Researcher: The starting design is a 64-residue minibinder: QLSNFSKEIALIREYYRLIGIKDLAEKKRLFEEFAKKNGISKNDKAYKKYLKRLEKDDEQQAKR
Its target is dTDP-3-amino-3,6-dideoxy-alpha-D-galactopyranose 3-N-acetyltransferase from Aneurinibacillus thermoaerophilus: MSSSSETCFVHPNAIVETKKIGNNTRIWAFVHILPQAMIGDNCNICDHCFIENDVFIGNNVTVKSGIYIWDGVYIEDNVFLGPNVVFTNDVFPRSKVYPESFGRTIVKKGASIGANSVIVAGNIIGEYAMVGAGSVVTRDIPDYALAYGNPARIKGYVCQCTSKLKFIDNQAVCQCGKRYKYADGIVSQLII

A model of the two together, with the target as the first chain:
Amino acid sequence: MSSSSETCFVHPNAIVETKKIGNNTRIWAFVHILPQAMIGDNCNICDHCFIENDVFIGNNVTVKSGIYIWDGVYIEDNVFLGPNVVFTNDVFPRSKVYPESFGRTIVKKGASIGANSVIVAGNIIGEYAMVGAGSVVTRDIPDYALAYGNPARIKGYVCQCTSKLKFIDNQAVCQCGKRYKYADGIVSQLII
Amino acid sequence: QLSNFSKEIALIREYYRLIGIKDLAEKKRLFEEFAKKNGISKNDKAYKKYLKRLEKDDEQQAKR
């Protein structure tokens, strides 16, 4: 690979207008990316995605097929977006009515969003949270939460390694060795 | 020391780190300190863009 190993792969049938794409990112067929979008390193943007201008996608992000990412969506590192995830951008839409601004949607690092889920504009998906397939997210999802349903509700908590957490005396030890504490509805990782 | 692309990424990451802070003066101070630490000029196009966005967000926080 040349000195442009930072060069992304762009499928011949993609329309990539932005120059702000990091190294080793792969853009697959029938993807359209507008000129101001910013996409980090080592991403996969799979078939039939559309990415608007006011969009940031961090490093090591997987965007599966058929996802339209509108203005105001911020996606942090290591996020997984399953196929046909839907981001809305206007909570009260009307034809030919253009809001002054759109709610900002944040998908924090390491979060996973299951296939065919809807993320209503203005919500935050917490770090390493897991949204089950087919969910409709209408409010913020806390860090490490496992949430699913329509509307999505918290059903438990997961480790960074994806195993379910069991809390005893407000602490959980995952079989992978990672440790967590639970306090007042908040799960946080204990760093050793 | 950052390239223009890396500088813009750093600025947008910092903007989102600060989004939860209520006091606008504090947000702006922290954003300016971050830019200075990272060698980003106050005249930088991206710096001005995200600083302006912080101010606009504050005007709209009444909705939350």
How does the binder sit?

Modeller: Helix 1 lays F5, I9, I12 and Y16 across a largely hydrophobic patch including target M38, F56, Y74 and I106. Its E8 and R13 form salt bridges with target K20 and D77. From helix 3, R53 and D57 pair with target D54 and R104. Every structure and outcome here is a computed prediction, not a laboratory measurement.

Researcher: Binder F5 touches target K20, I21 and M38; I12 touches target M38 and F56; R53 pairs with target D54. Is F5A with I12R and R53A an upgrade?

Modeller: No, it's a large predicted downgrade, with no reliable pose. Lost packing, a charge in the hydrophobic patch and a broken salt bridge could each contribute.

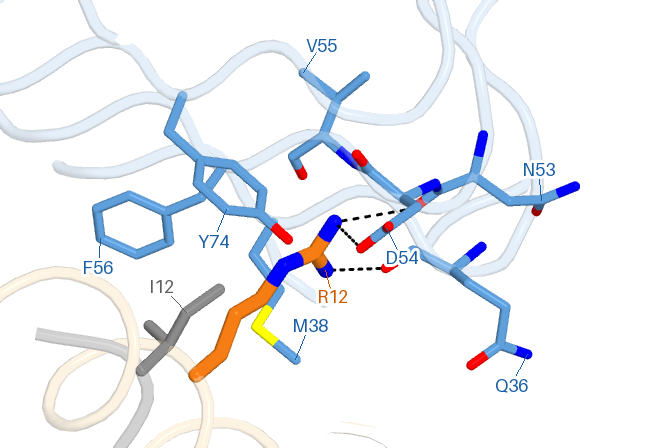
I12R is shown near target M38, F56 and Y74, with the old side chain gray, the new orange and target residues blue. Each close-up shows one of several predicted models, with close polar atoms joined by dashes; the text goes by what most predictions agree on, which may be fewer bonds.

Researcher: Binder R13 rests on target F56 while pairing with D77. Is R13F expected to increase affinity?

Modeller: No, a large decrease is expected, and the binder's placement becomes uncertain. Phenylalanine offers packing but cannot replace the salt bridge.

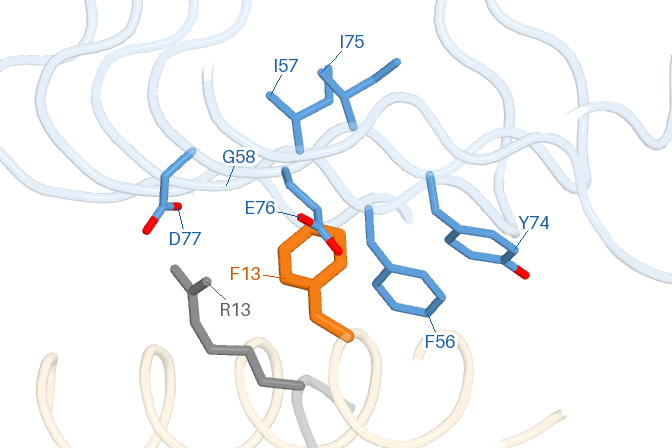
R13F is shown with target F56, Y74 and D77.

Researcher: With R13H replacing that same arginine, does the binder hold on as well?

Modeller: No, it is predicted to hold far less well, again without a dependable pose. Histidine is shorter and mostly neutral, so both replacements suggest that target D77 needs a long, positive partner.

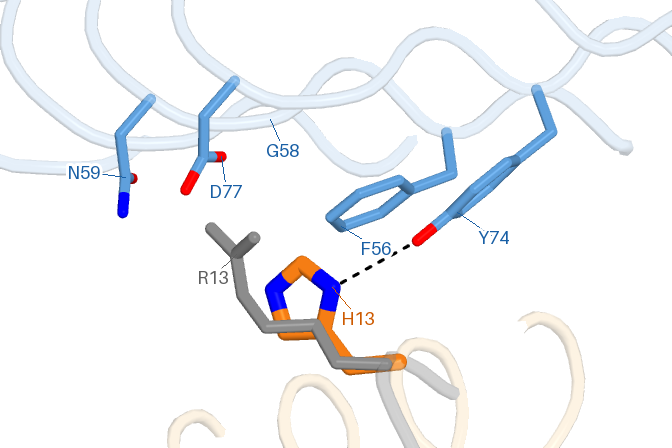
R13H is shown with target F56 and D77.

Researcher: Binder I9 lies against target F56, while Q61 and K63 make no stable contact. Does combining I9Q, Q61R and K63R lose affinity?

Modeller: No, it gains predicted affinity and becomes the incumbent, the design that subsequent substitutions build on. Q9 reaches target M38 as well as F56, while neither arginine makes steady contact. Glutamine's reach may help, though its effect isn't isolated.

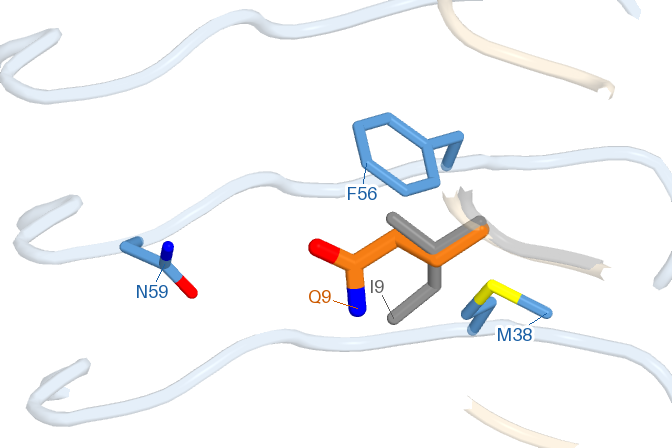
I9Q is shown with target M38, F56 and N59.

Researcher: Binder E26, in helix 2, has no lasting contact, and Q60 grazes target S101. Is E26K with Q60I bad news for binding?

Modeller: Neither good nor bad in the prediction, so the incumbent stays. K26 finds no partner and I60 still just brushes target S101, suggesting both are peripheral.

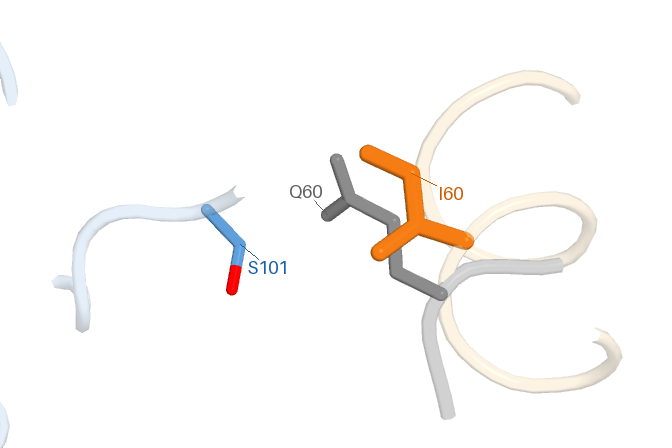
Q60I is shown with target S101.

Researcher: Binder R53 pairs with target D54 but sits near the target's positive R104. Might R53Q bind more poorly?

Modeller: Yes, poorer binding is expected. Q53 packs against target R104 and hydrogen-bonds to it, but the bridge to D54 is gone. That attraction apparently outweighs the nearby repulsion.

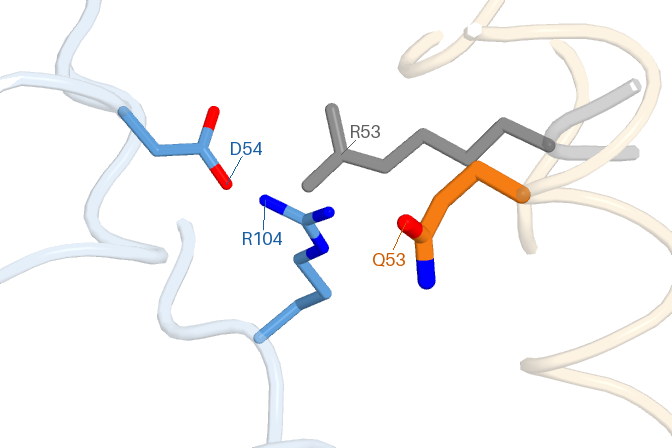
R53Q is shown with target D54 and R104.

Researcher: Binder Q9 touches target M38 and F56, and D57 pairs with target R104. Is Q9T with D57S an upgrade over the incumbent?

Modeller: No, it's a predicted downgrade. T9 keeps only target F56, and S57 has no steady partner. Shorter reach or lost charge could be responsible, despite new contacts elsewhere.

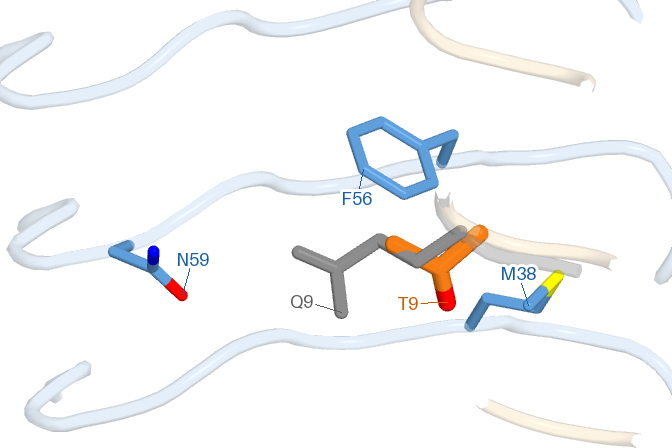
Q9T is shown with target M38, F56 and N59.

Researcher: Binder Y15 grazes target R104, while Y16 nestles against target Y74, R104 and I106. Is Y15D with Y16F expected to increase affinity?

Modeller: No, a large decrease is expected. D15 gains a salt bridge to target R104, but F16 trades target R104 and I106 for F56 and E76. The bridge seemingly cannot replace what one or both tyrosines provide.

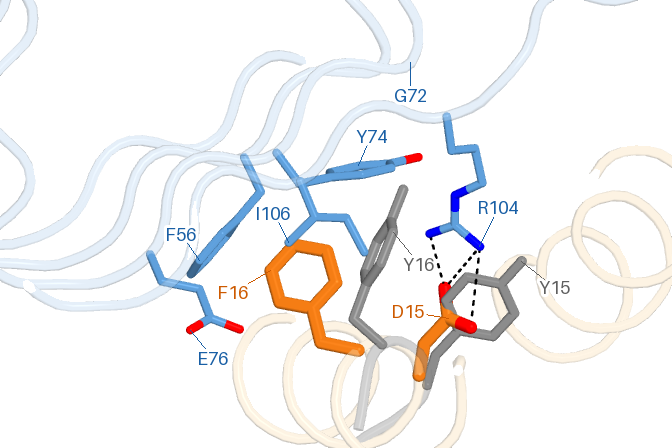
Y15D and Y16F are shown with target F56, Y74, R104 and I106.

Researcher: Binder E8 pairs with target K20 and touches M38; Q9 touches target M38 and F56. With E8Y and Q9Y, does the binder hold on as well?

Modeller: No, its predicted hold is far weaker, and no convincing pose emerges. The rings may crowd the patch, or the lost charge may matter.

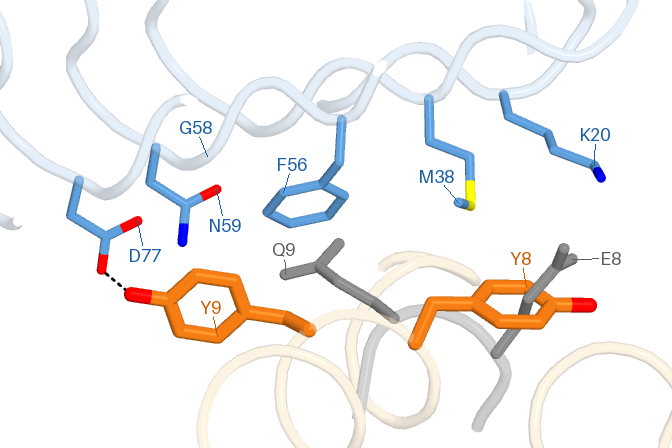
E8Y and Q9Y are shown with target K20, M38 and F56.

Researcher: Binder I12 now rests only on target F56, and A62 has no stable contact. Does I12V with A62K lose affinity?

Modeller: No, it gains slightly in predicted affinity and becomes the incumbent. V12 touches target M38 and F56, while K62 stays unengaged. The smaller hydrophobic side chain may fit more easily, but either substitution could contribute.

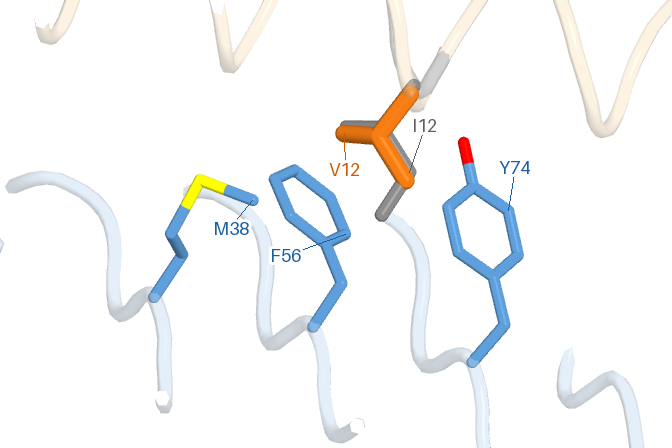
I12V is shown with target M38, F56 and Y74.

Researcher: Binder F5 covers target K20, I21 and M38, and Q60 brushes target E100 and S101. Is F5E with Q60K bad news?

Modeller: Yes, it's bad news for predicted binding. K60 settles against target S101, but E5 makes no steady contact. Losing the ring's nonpolar surface is a plausible cause.

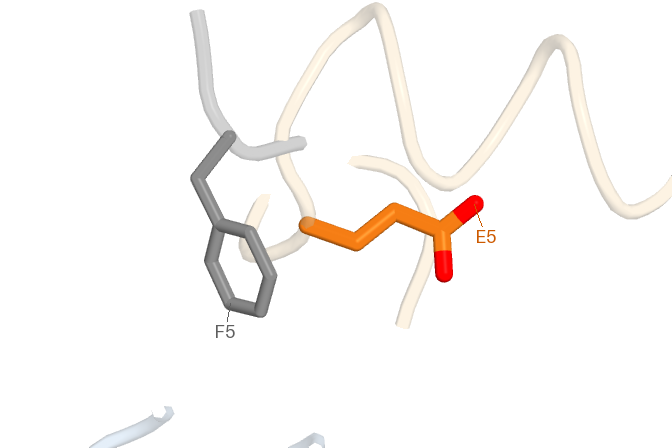
F5E is shown with the old binder laid onto the new pose and no target residue close enough to draw.

Researcher: Binder L54, in helix 3, has no persistent target contact. Might L54I bind more poorly?

Modeller: No, it is expected to bind slightly better, and it becomes the incumbent. I54 also lacks steady contact, so the contacts don't explain the gain.

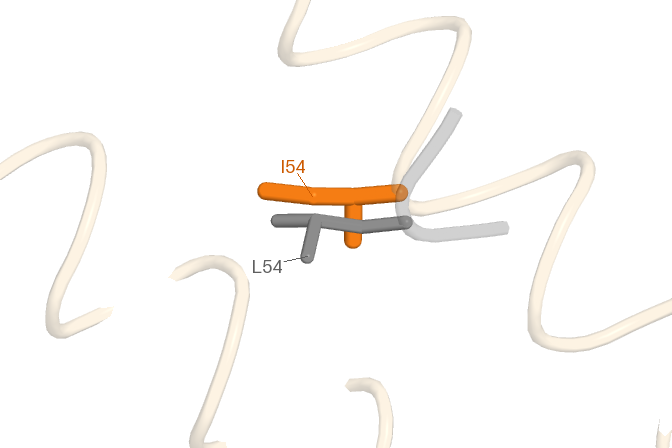
L54I is shown with no target residue close enough to draw.

Researcher: Binder D57 pairs with target R104, and Q60 skims target E100 and S101. Is D57E with Q60L an upgrade?

Modeller: No, it's a predicted sideways move, and the incumbent stays. E57 keeps the bridge, suggesting either acid serves. Binder L60 and K56 both engage target E100, without evident net benefit.

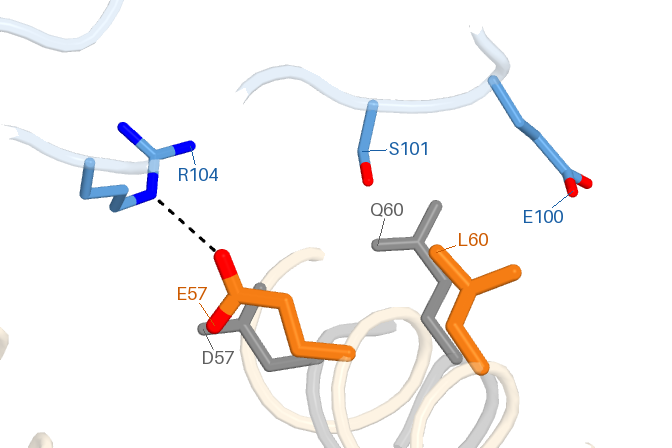
D57E and Q60L are shown with target E100, S101 and R104.

Researcher: Binder E8 lies against target K20 and M38, pairing with the lysine, while D57 pairs with target R104. Is E8W with D57E expected to increase affinity?

Modeller: No, a large decrease is expected, with no trustworthy pose. Since D57E is tolerated alongside Q60L, suspicion falls on tryptophan, which adds bulk and removes the charge facing target K20.

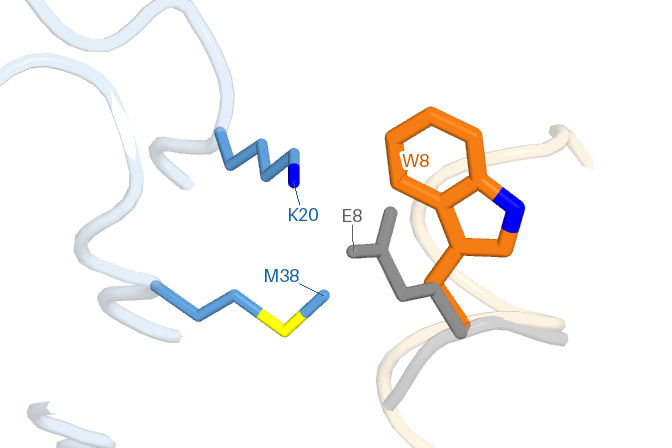
E8W is shown with target K20 and M38.

Researcher: E8R replaces that same partner of target K20, and Y16L replaces the ring against target Y74, R104 and I106. With both, does the binder hold on as well?

Modeller: No, it is predicted to hold less well. R8 puts like charge beside target K20, and L16 leaves target R104 while picking up F56 and E76. The pose shifts, and either repulsion or repacking could be responsible.

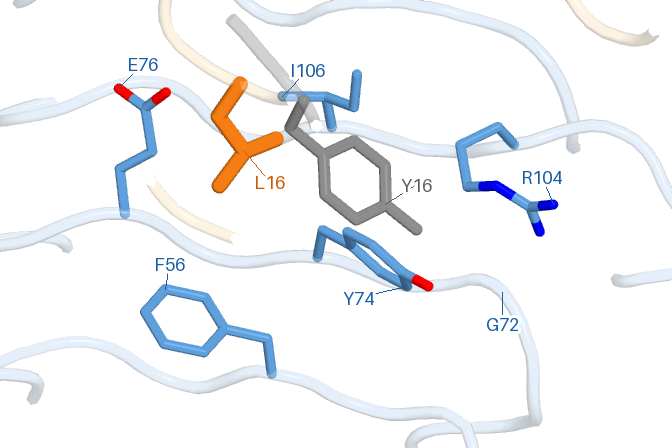
Y16L is shown with target F56, Y74, E76, R104 and I106.

Researcher: Binder L51, in helix 3, makes no stable target contact. Does L51I lose affinity?

Modeller: No, predicted affinity is about preserved, and the incumbent stays. I51 remains unengaged. Binder Y15 and D57 lose their polar links to target R104, and R63 loses a bridge to target E100, so these may be dispensable here.

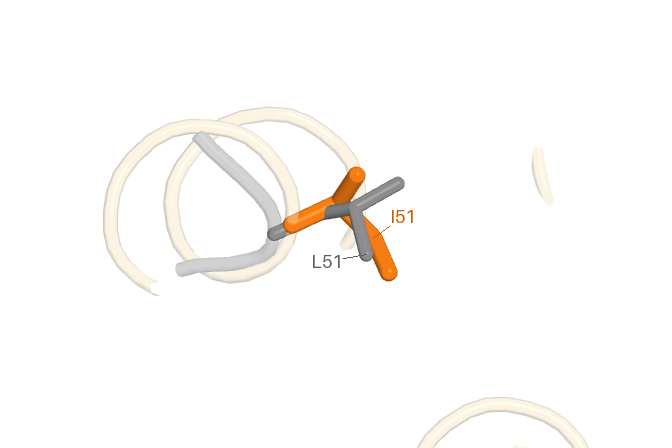
L51I is shown with no target residue close enough to draw.

Researcher: Binder F5 sits on target K20, I21 and M38, and Y16 on target Y74, R104 and I106. Is F5I with Y16M bad news?

Modeller: Yes, predicted binding suffers. In a shifted pose, I5 keeps only target K20. M16 meets target F56, Y74, E76 and I106, with a backbone hydrogen bond to K108. Hydrophobicity alone seems not to replace one or both rings.

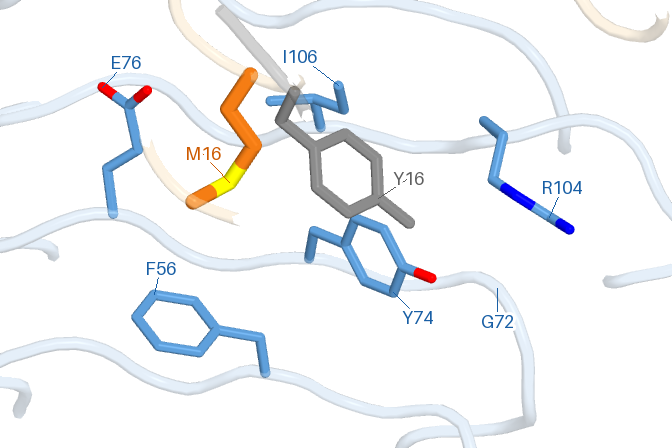
Y16M is shown with target F56, Y74, E76, R104 and I106.

Researcher: Which design is best overall?

Modeller: The incumbent, carrying I9Q, I12V, L54I, Q61R, A62K and K63R: QLSNFSKEQALVREYYRLIGIKDLAEKKRLFEEFAKKNGISKNDKAYKKYLKRIEKDDEQRKRR
It is predicted to bind far better than the start, with moderate confidence in its interface.

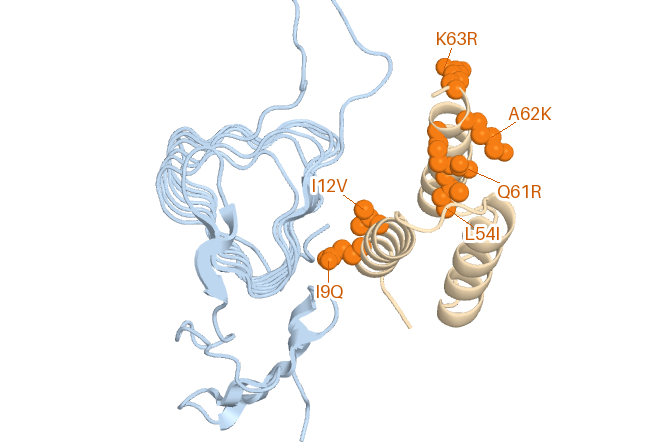
The final complex is shown with the target pale blue, the binder pale orange and the substituted side chains as orange spheres.

Researcher: What does this target want from a binder?

Modeller: The predictions favor a helix covering target M38, F56 and Y74, flanked by complementary charges. Single substitutions support binder R13 facing target D77 and R53 facing target D54. Combined substitutions suggest keeping glutamate at binder position 8 for target K20, phenylalanine at 5, glutamine at 9, a compact hydrophobic residue at 12, and tyrosines at 15 and 16. Either acid at 57 suits target R104, though that bridge looks less essential.

They disfavor aromatic replacements at 13 and glutamine at 53 and, less certainly, bulky rings at 8 and 9, positive charge at 8 or 12, and removing the rings at 5 and 16.